User: How can a small protein grip a surface where hydrophobic side chains, exposed backbone and charged groups lie side by side? The site is on F420-dependent glucose-6-phosphate dehydrogenase, and the design is a 63-residue minibinder.

Target: MRFSINIPNFGDFADARTVASVAAAAEQEGWDALFLWDHVVHDKETRRGQPFGDPWMLLTAAALATSTLKLGTLVTAVPRRRPEHLARQVATLDALSGGRVIFGAGLGGPIQDEFGSFGEPTDPVVLAERLDESLGLLDRYWSGNPVDHNGKHYQARDVTLLPATVQQPRPPVWLAAVWPNRRPVRRAARWDGIAPLFKNATHGVVPAAEDVRDVVSYTRKSGAGEKFDFVVGGRTPGDPARARDLIAPLAEAGATWWDERQLSTTSDIDRLEPTLRRISQGPPRGVD

Starting binder: MTIIEFIFTMPNDMPKEEALSRLKKHVKENPSDALMEPKDAIDFLEFGMDQGKPIYDILLMMR

Computed backbone of the complex, before any changes:
């Protein structure tokens, strides 16, 4: 099992030097990855006046501060971004990091805050179509081969984006889903991994092993390959034995990554000190 | 009409009780859906609305 640190892109973590320090500490303590969120104005009523950083810019600071740590988003709000610009941001970070990028992709939300506030489409069908079309384009752009595309939402006329990604055939692509919704899971099964949330488990709450087993079973039935990643997460205590007791049933259910989080319902979510403290306690190794 | 298509016909700000009542009626009149179990759809809509989410944000999680 692999272990990651998860931080939002707001509050204390909007600062690139802070993110670089988190990344360096996570690598030093033996964590396998650092993942950032991708919000612009998330919950603007309660987060008014808080700074937000761009996760792809913040991840460049993390890349320069580390040599082995995997780096990525969990997840990028793909429909909010231009596919050609996002493709270049990812390829640039993949080159800078020597092939350490993991691309977590999702739809984005809350819709009114993240889209409606900017005059973007608020139709969830349009947003889902933009995700599907963008993922196909990203895969082609990352190859460095010429692209001609005339889709419902995006066009490319004889475009070659260089450099290609360092990772071949591409960086790993993980898709967000909220179980038990099956359509997002079938989307994910065509890629390299799934990062599910669960109906009864908010960000930072440890999911039930039965729910993890169910999404793993459905994803496998949907055609996911043997090297597919199942990324689940939550908040664990610092004591390794207690953390292992919480995670072990999830590993047995089929989880391949544990993504360490703070509770989104507390002030710990956007504060540096609680996250640095959890990092310093190390990943709960020995979960089989 | 699929469950997802039916929910999308609702105003984004429809009150919880009315949204659930309309969905329960639709499911009774259309008892099969290839992509979603009717009970799971009802429970998911209710849970999302109990968290204060507008209908379109809940729909986005279904897409």
């Amino acid at each position: 099992m692999r272990f990651s640190i998860n931080i939002p892109n707001f509050g204390d973590f909007a600062d690139a030097r802070t993110v670089a320090s988190v990344a360096a500490a996570a690598e030093q303590e033996g964590w396998d990855a650092l993942f950032l969120w991708d919000h612009v104005v998330h919950d603007k009523e309660t987060r008014r006046g808080q700074p937000f950083g761009d996760p792809w810019m913040l991840l460049t600071a993390a890349a320069l501060a580390t040599s082995t740590l995997k780096l990525g988003t969990l997840v990028t709000a793909v429909p909010r971004r231009r596919p050609e610009h996002l493709a270049r941001q990812v390829a640039t970070l993949d080159a800078l990091s020597g092939g350490r990028v993991i691309f977590g992709a999702g739809l984005g939300g809350p819709i009114q805050d993240e889209f409606g506030s900017f005059g973007e489409p608020t139709d969830p069908v349009v947003l889902a179509e933009r995700l599907d079309e963008s993922l196909g384009l990203l895969d082609r752009y990352w190859s460095g081969n010429p692209v001609d595309h005339n889709g419902k939402h995006y066009q490319a006329r004889d475009v070659t984006l260089l450099p290609a990604t360092v990772q071949q055939p591409r960086p790993p692509v993980w898709l967000a889903a909220v179980w038990p919704n099956r359509r997002p899971v079938r989307r994910a099964a065509r890629w390299d991994g799934i990062a599910p949330l669960f109906k009864n488990a908010t960000h930072g709450v440890v999911p039930a092993a039965e729910d993890v087993r169910d999404v793993v079973s459905y994803t496998r039935k949907s055609g996911a390959g043997e090297k597919f990643d199942f990324v689940v997460g939550g908040r664990t205590p610092g004591d390794p034995a207690r953390a292992r007791d919480l995670i072990a049933p999830l590993a047995e259910a089929g989880a391949t990554w544990w993504d360490e989080r703070q509770l989104s319902t507390t002030s710990d979510i956007d504060r540096l000190e609680p996250t640095l403290r959890r990092i310093s306690q190390g990943p709960p190794r020995g979960v089989d | 009409m699929t469950i997802i298509e039916f929910i999308f016909t609702m105003p984004n700000d429809m009150p919880k009780e009315e949204a659930l009542s309309r969905l329960k009626k639709h499911v009774k009149e259309n008892p099969s859906d290839a992509l979603m179990e009717p009970k799971d759809a009802i429970d998911f809509l209710e849970f999302g609305m109990d968290q204060g989410k507008p209908i379109y944000d809940i729909l986005l999680m279904m897409r």

Advisor: It has to bury nonpolar surface while finding partners for the polar groups it takes out of water. All the structures and outcomes here are computed predictions of the interface, not measurements.

User: Compare each mutant with its parent, the best binder so far. What does changing phenylalanine 44 to aspartate do to binding?

Advisor: Predicted binding becomes weaker. Phe44, in the binder's third helix, rests against the target's Val178, Asn181 and Lys199. The mutant cannot be placed reliably, but a small carboxylate is probably a poor replacement for that ring.

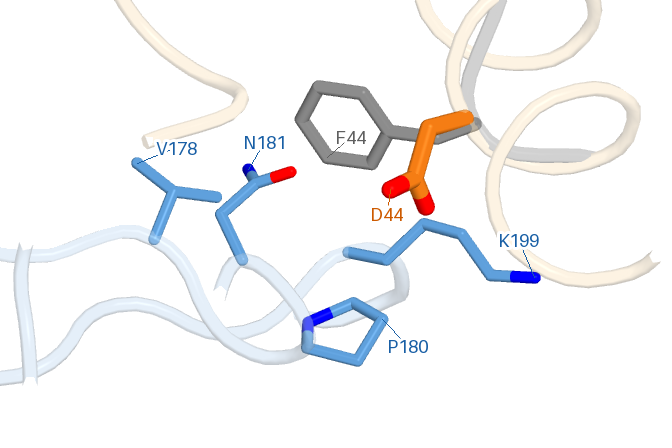
Phenylalanine 44 to aspartate, overlaid on the parent's pose near target Val178, Asn181 and Lys199, with the old side chain gray, the new orange and target residues blue. In every panel, a dashed line is a polar contact in that particular model; only those that persist from model to model count as bonds in the text.

User: Does aspartate 57 to glutamate strengthen binding?

Advisor: No, modelled binding gets weaker. Asp57, in the binder's fourth helix, touches the target's Pro110 and Ile111 and hydrogen-bonds to the latter's backbone. The mutant's pose is uncertain, but the charge is unchanged, so length may matter.

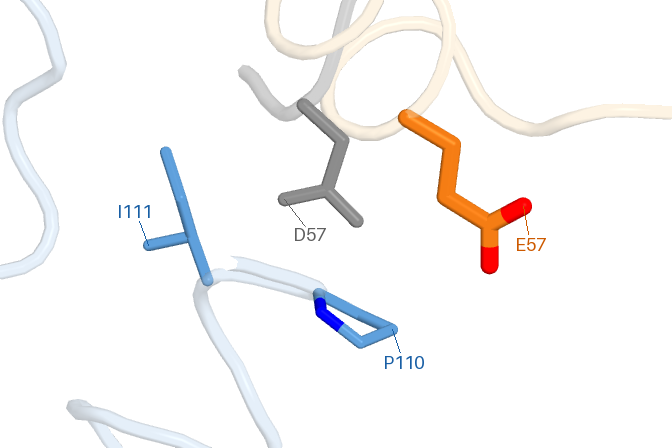
Aspartate 57 to glutamate, beside target Pro110 and Ile111.

User: After aspartate 43 to tryptophan, how well does it bind?

Advisor: It is predicted to bind less well. The binder's Asp43, in the third helix, only grazes target Lys199, and the mutant has no dependable pose, so the contacts leave this unexplained.

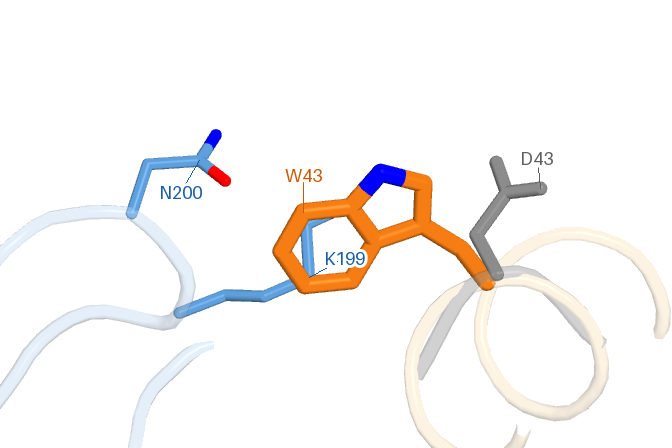
Aspartate 43 to tryptophan, overlaid on the parent's pose near target Lys199 and Asn200.

User: With leucine 59 to methionine, does it attach better?

Advisor: No, it is expected to attach about as before. Leu59, in the binder's fourth helix, lies against target Pro124. Methionine may offer similar nonpolar surface, though its placement is uncertain. Leucine stays.

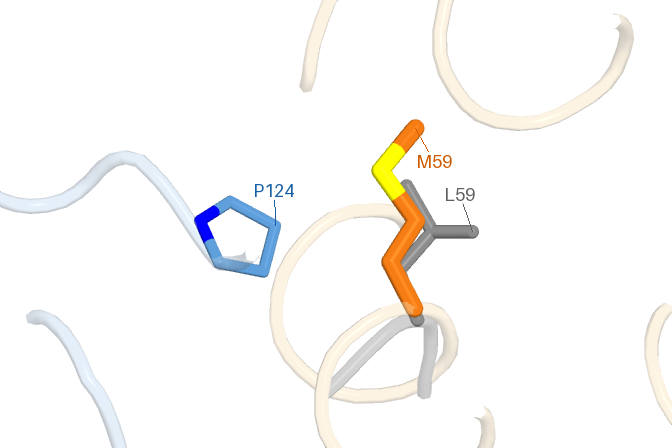
Leucine 59 to methionine, beside target Pro124.

User: Tell me plainly whether phenylalanine 8 to leucine helps or harms.

Advisor: Neither, in the prediction. From the binder's first helix, Phe8 meets target Asp123 and Pro124, whereas leucine meets Pro124 and Val125. The trade seems even, and the parent keeps phenylalanine.

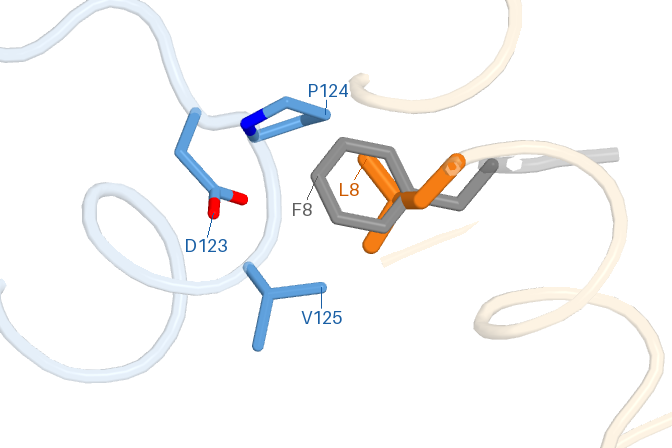
Phenylalanine 8 to leucine, near target Asp123, Pro124 and Val125.

User: What consequence does aspartate 40 to phenylalanine have?

Advisor: Computed binding weakens. Asp40, in the binder's third helix, only brushes target Pro180, and the mutant's position is unresolved, so the cause is unclear.

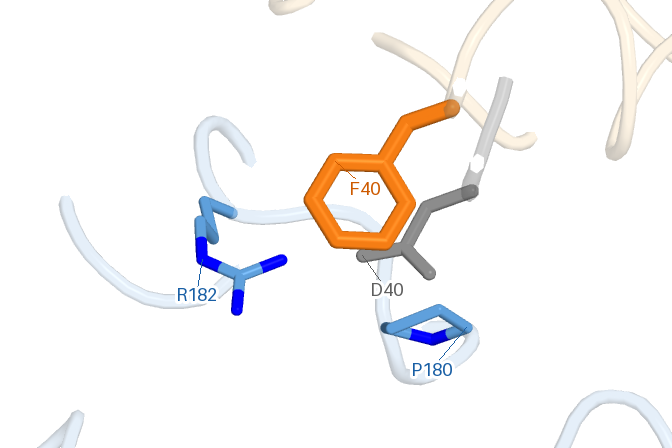
Aspartate 40 to phenylalanine, near target Pro180 and Arg182.

User: Does glutamine 51 to histidine strengthen binding?

Advisor: No, predicted binding stays about the same. Gln51, in the binder's third helix, hardly reaches target Thr202, and histidine makes no consistent contact. Little seems at stake here, and glutamine stays.

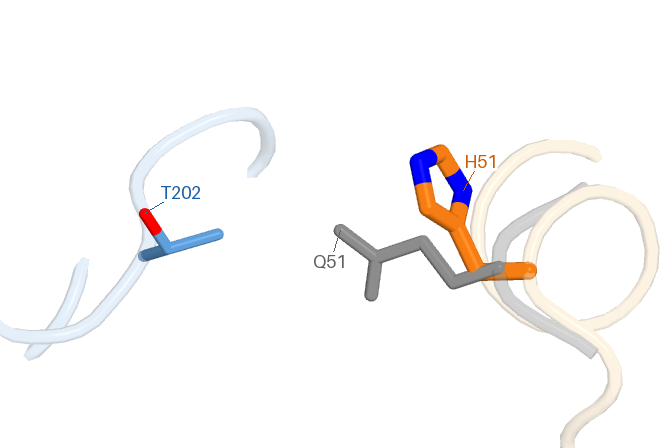
Glutamine 51 to histidine, near target Thr202.

User: How well does it bind after arginine 63 to leucine?

Advisor: Far better, by prediction. The binder's terminal Arg63 touches target Val125 and Ala128, but brings a positive charge close to target Arg183. Leucine keeps the packing, adds target Pro124 and preserves a hydrogen bond from its backbone to target Arg187. Relief of repulsion and a better nonpolar fit probably both contribute. This mutant becomes the parent.

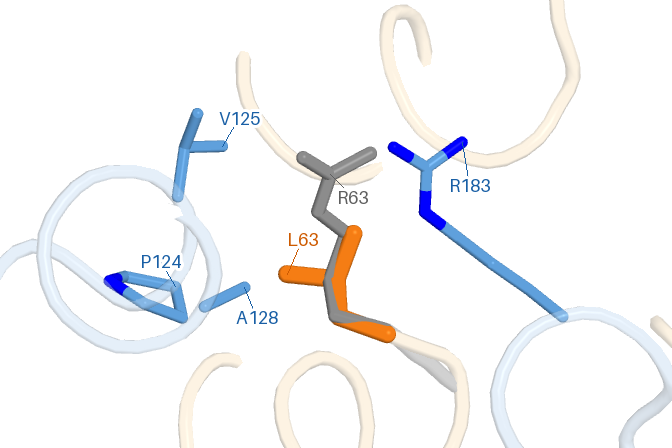
Arginine 63 to leucine, among target Pro124, Val125, Ala128 and Arg183.

User: On this parent, does phenylalanine 44 to aspartate make it attach better?

Advisor: No, it is predicted to attach far less well. The ring that covers target Val178, Asn181 and Lys199 is gone, and again no reliable pose emerges. That packing appears important in both parents.

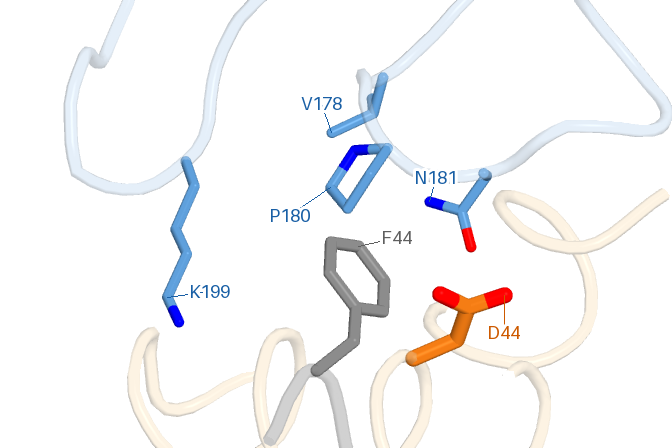
Phenylalanine 44 to aspartate, near target Val178, Asn181 and Lys199.

User: Do alanine 34 to lysine and aspartate 40 to tryptophan together help or harm?

Advisor: They harm modelled binding. At binder loop position 34, neither residue holds a steady contact. In this parent, the binder's Asp40 forms a salt bridge with target Arg182, while tryptophan merely leans on that arginine. Losing the charge pair may be the cost, though the two substitutions are not separated.

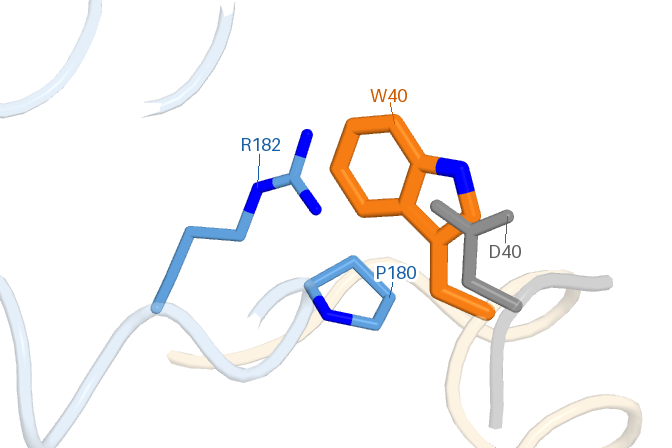
Aspartate 40 to tryptophan, near target Pro180 and Arg182.

User: What does aspartate 57 to glutamate do in this parent?

Advisor: Predicted binding becomes far weaker. Glutamate keeps the contacts with target Pro110 and Ile111, including the hydrogen bond. Elsewhere, binder Phe8 loses target Pro124, while binder Asp40 and Tyr56 gain target Pro180 and Ile111, respectively. Accommodating the longer side chain may shift the whole binder.

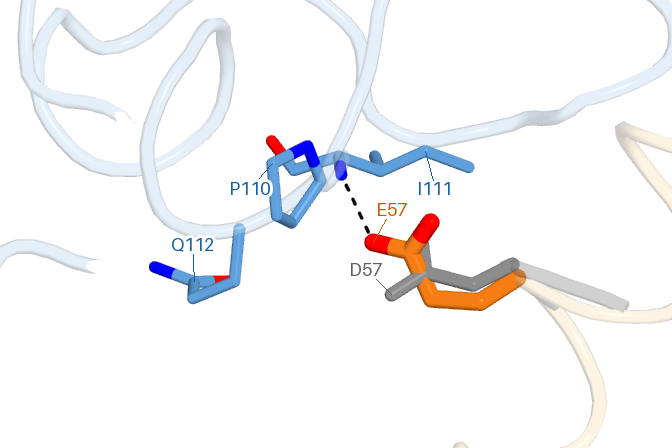
Aspartate 57 to glutamate, beside target Pro110, Ile111 and Gln112.

User: Does pairing methionine 36 to isoleucine with aspartate 57 to glutamate strengthen binding?

Advisor: No, computed binding gets weaker. The binder's loop residue Met36 skims target Asn181 and Arg182, and isoleucine skims Pro180 as well. Glutamate again retains aspartate's contacts. The loss is smaller than with glutamate alone, so isoleucine may offset some of it.

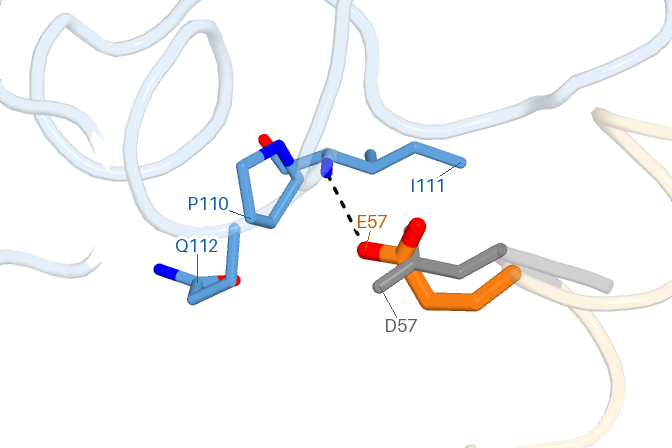
Aspartate 57 to glutamate in the double mutant, beside target Pro110, Ile111 and Gln112.

User: After leucine 60 to phenylalanine and methionine 62 to serine, how well does it bind?

Advisor: It is expected to bind far less well. Both sit in the binder's fourth helix. Leu60 nestles among target Leu107, Ile111, Pro124 and Leu127. Phenylalanine also reaches target Gly108, while binder Leu59 loses its contact with Pro124. Serine, like methionine, touches target Asn181. The ring may crowd the patch or serine may bury too little, and neither can be blamed alone.

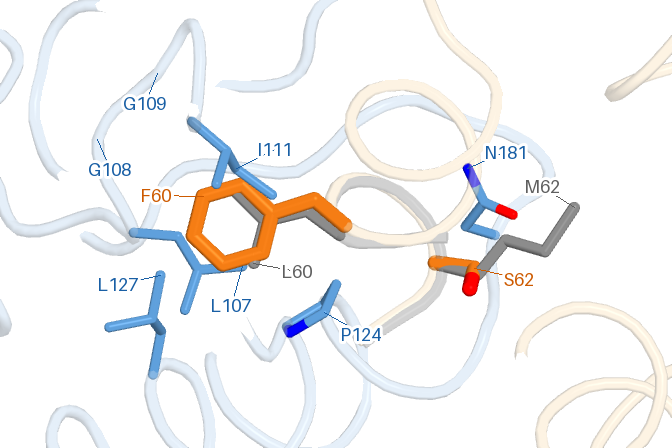
Leucine 60 to phenylalanine and methionine 62 to serine, near target Leu107, Ile111, Pro124, Leu127 and Asn181.

User: Does it attach better with aspartate 57 to phenylalanine?

Advisor: No, far less well in the prediction, with no trustworthy pose. A phenyl ring cannot make aspartate's hydrogen bond to the backbone of target Ile111. Since glutamate also fares poorly, this position seems to need both shortness and polarity.

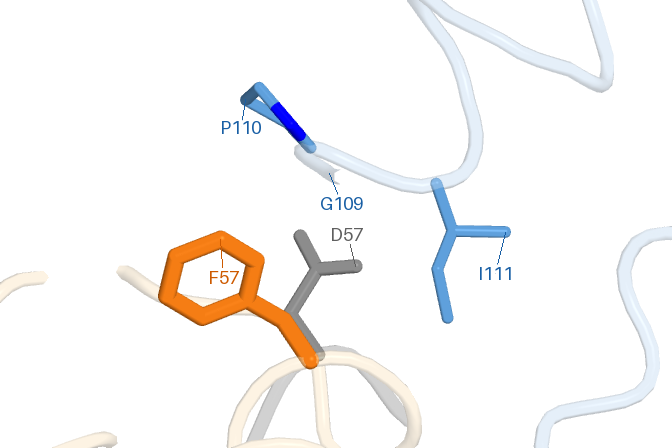
Aspartate 57 to phenylalanine, overlaid on the parent's pose near target Gly109, Pro110 and Ile111.

User: Tell me whether leucine 35 to aspartate helps or harms.

Advisor: It helps predicted binding greatly. Leu35, in a binder loop, scarcely meets target Arg182, Arg183 and Arg186. Aspartate forms salt bridges with Arg183 and Arg186, and its backbone hydrogen-bonds to that of Arg182. The binder also gains a hydrogen bond from its Ala34 backbone to target Arg186, a salt bridge from Glu37 to target Arg182, and packing of Leu63 against target Arg183, although its Asp57 leaves target Pro110. The negative charge probably anchors the loop on the arginines. This is the new parent.

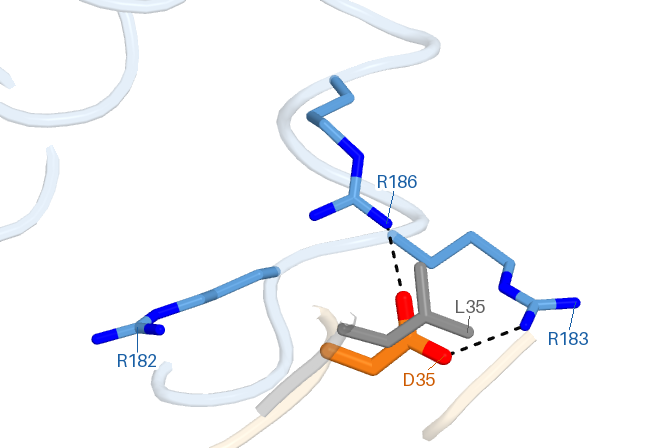
Leucine 35 to aspartate, near target Arg182, Arg183 and Arg186.

User: What follows from glutamate 37 to aspartate?

Advisor: Modelled binding is essentially unchanged. The binder's loop residue Glu37 pairs with target Arg182, which the shorter aspartate only just reaches. That salt bridge seems to add little. Glutamate stays.

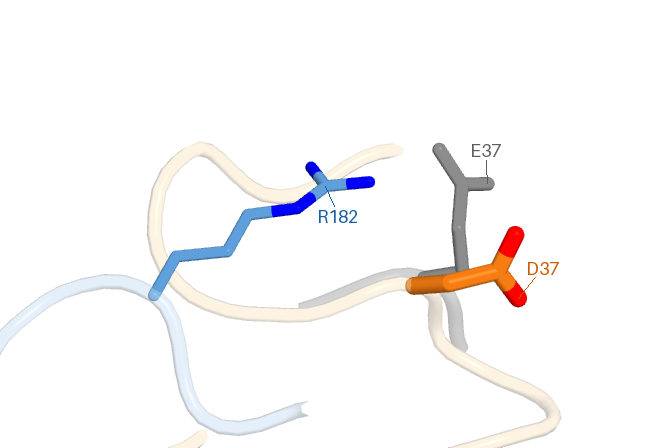
Glutamate 37 to aspartate, beside target Arg182.

User: Do alanine 34 to proline and methionine 36 to isoleucine strengthen binding?

Advisor: Yes, predicted binding strengthens. Proline keeps alanine's backbone hydrogen bond to target Arg186. Isoleucine rests on target Pro180, whereas methionine rests on Asn181. Binder Glu37 adds packing against target Arg182, and binder Met61 loses its backbone hydrogen bond to target Asn181. Proline and a branched residue may stiffen the loop, but the credit belongs to the pair. Both are kept.

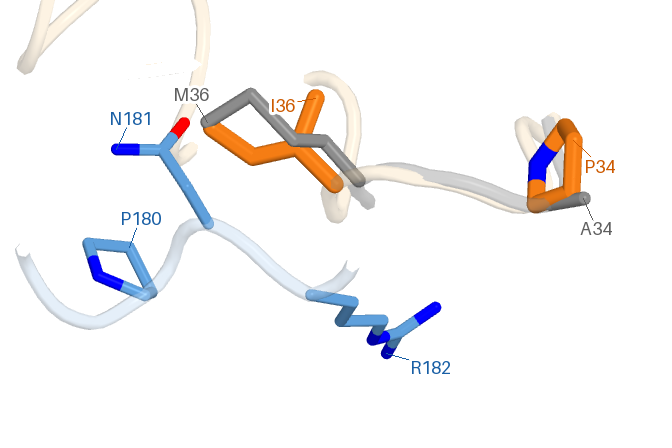
Alanine 34 to proline and methionine 36 to isoleucine, near target Pro180, Asn181 and Arg182.

User: Which design is best overall, and what does this target want?

Advisor: The best carries arginine 63 to leucine, leucine 35 to aspartate, alanine 34 to proline and methionine 36 to isoleucine. It is predicted to bind far better than the start, with a confidently modelled interface.

Its sequence: MTIIEFIFTMPNDMPKEEALSRLKKHVKENPSDPDIEPKDAIDFLEFGMDQGKPIYDILLMML

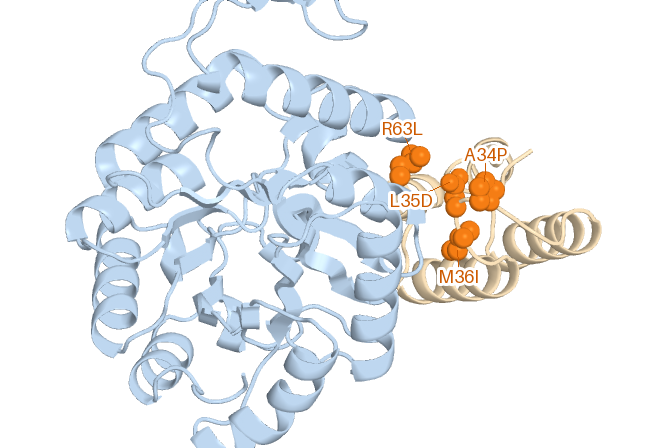
The final complex, with the target pale blue, the binder pale orange and side chains that differ from the start as orange spheres.

The predictions favor nonpolar packing beside an acidic loop. For the packing, they favor binder Phe44 against target Val178, Asn181 and Lys199, binder Leu60 in the patch around target Leu107 and Leu127, and binder Leu63 against target Pro124, Val125 and Ala128. They prefer a short aspartate at binder position 57 for the backbone of target Ile111, and another at 35, flanked by proline and isoleucine, for target Arg183 and Arg186. Binder positions 8, 37, 51 and 59 tolerate the modest substitutions tried.

In the binder, the predictions disfavor arginine at 63, aspartate at 44, larger residues at 57, bulky aromatics at 40 or 43, and phenylalanine at 60 combined with serine at 62.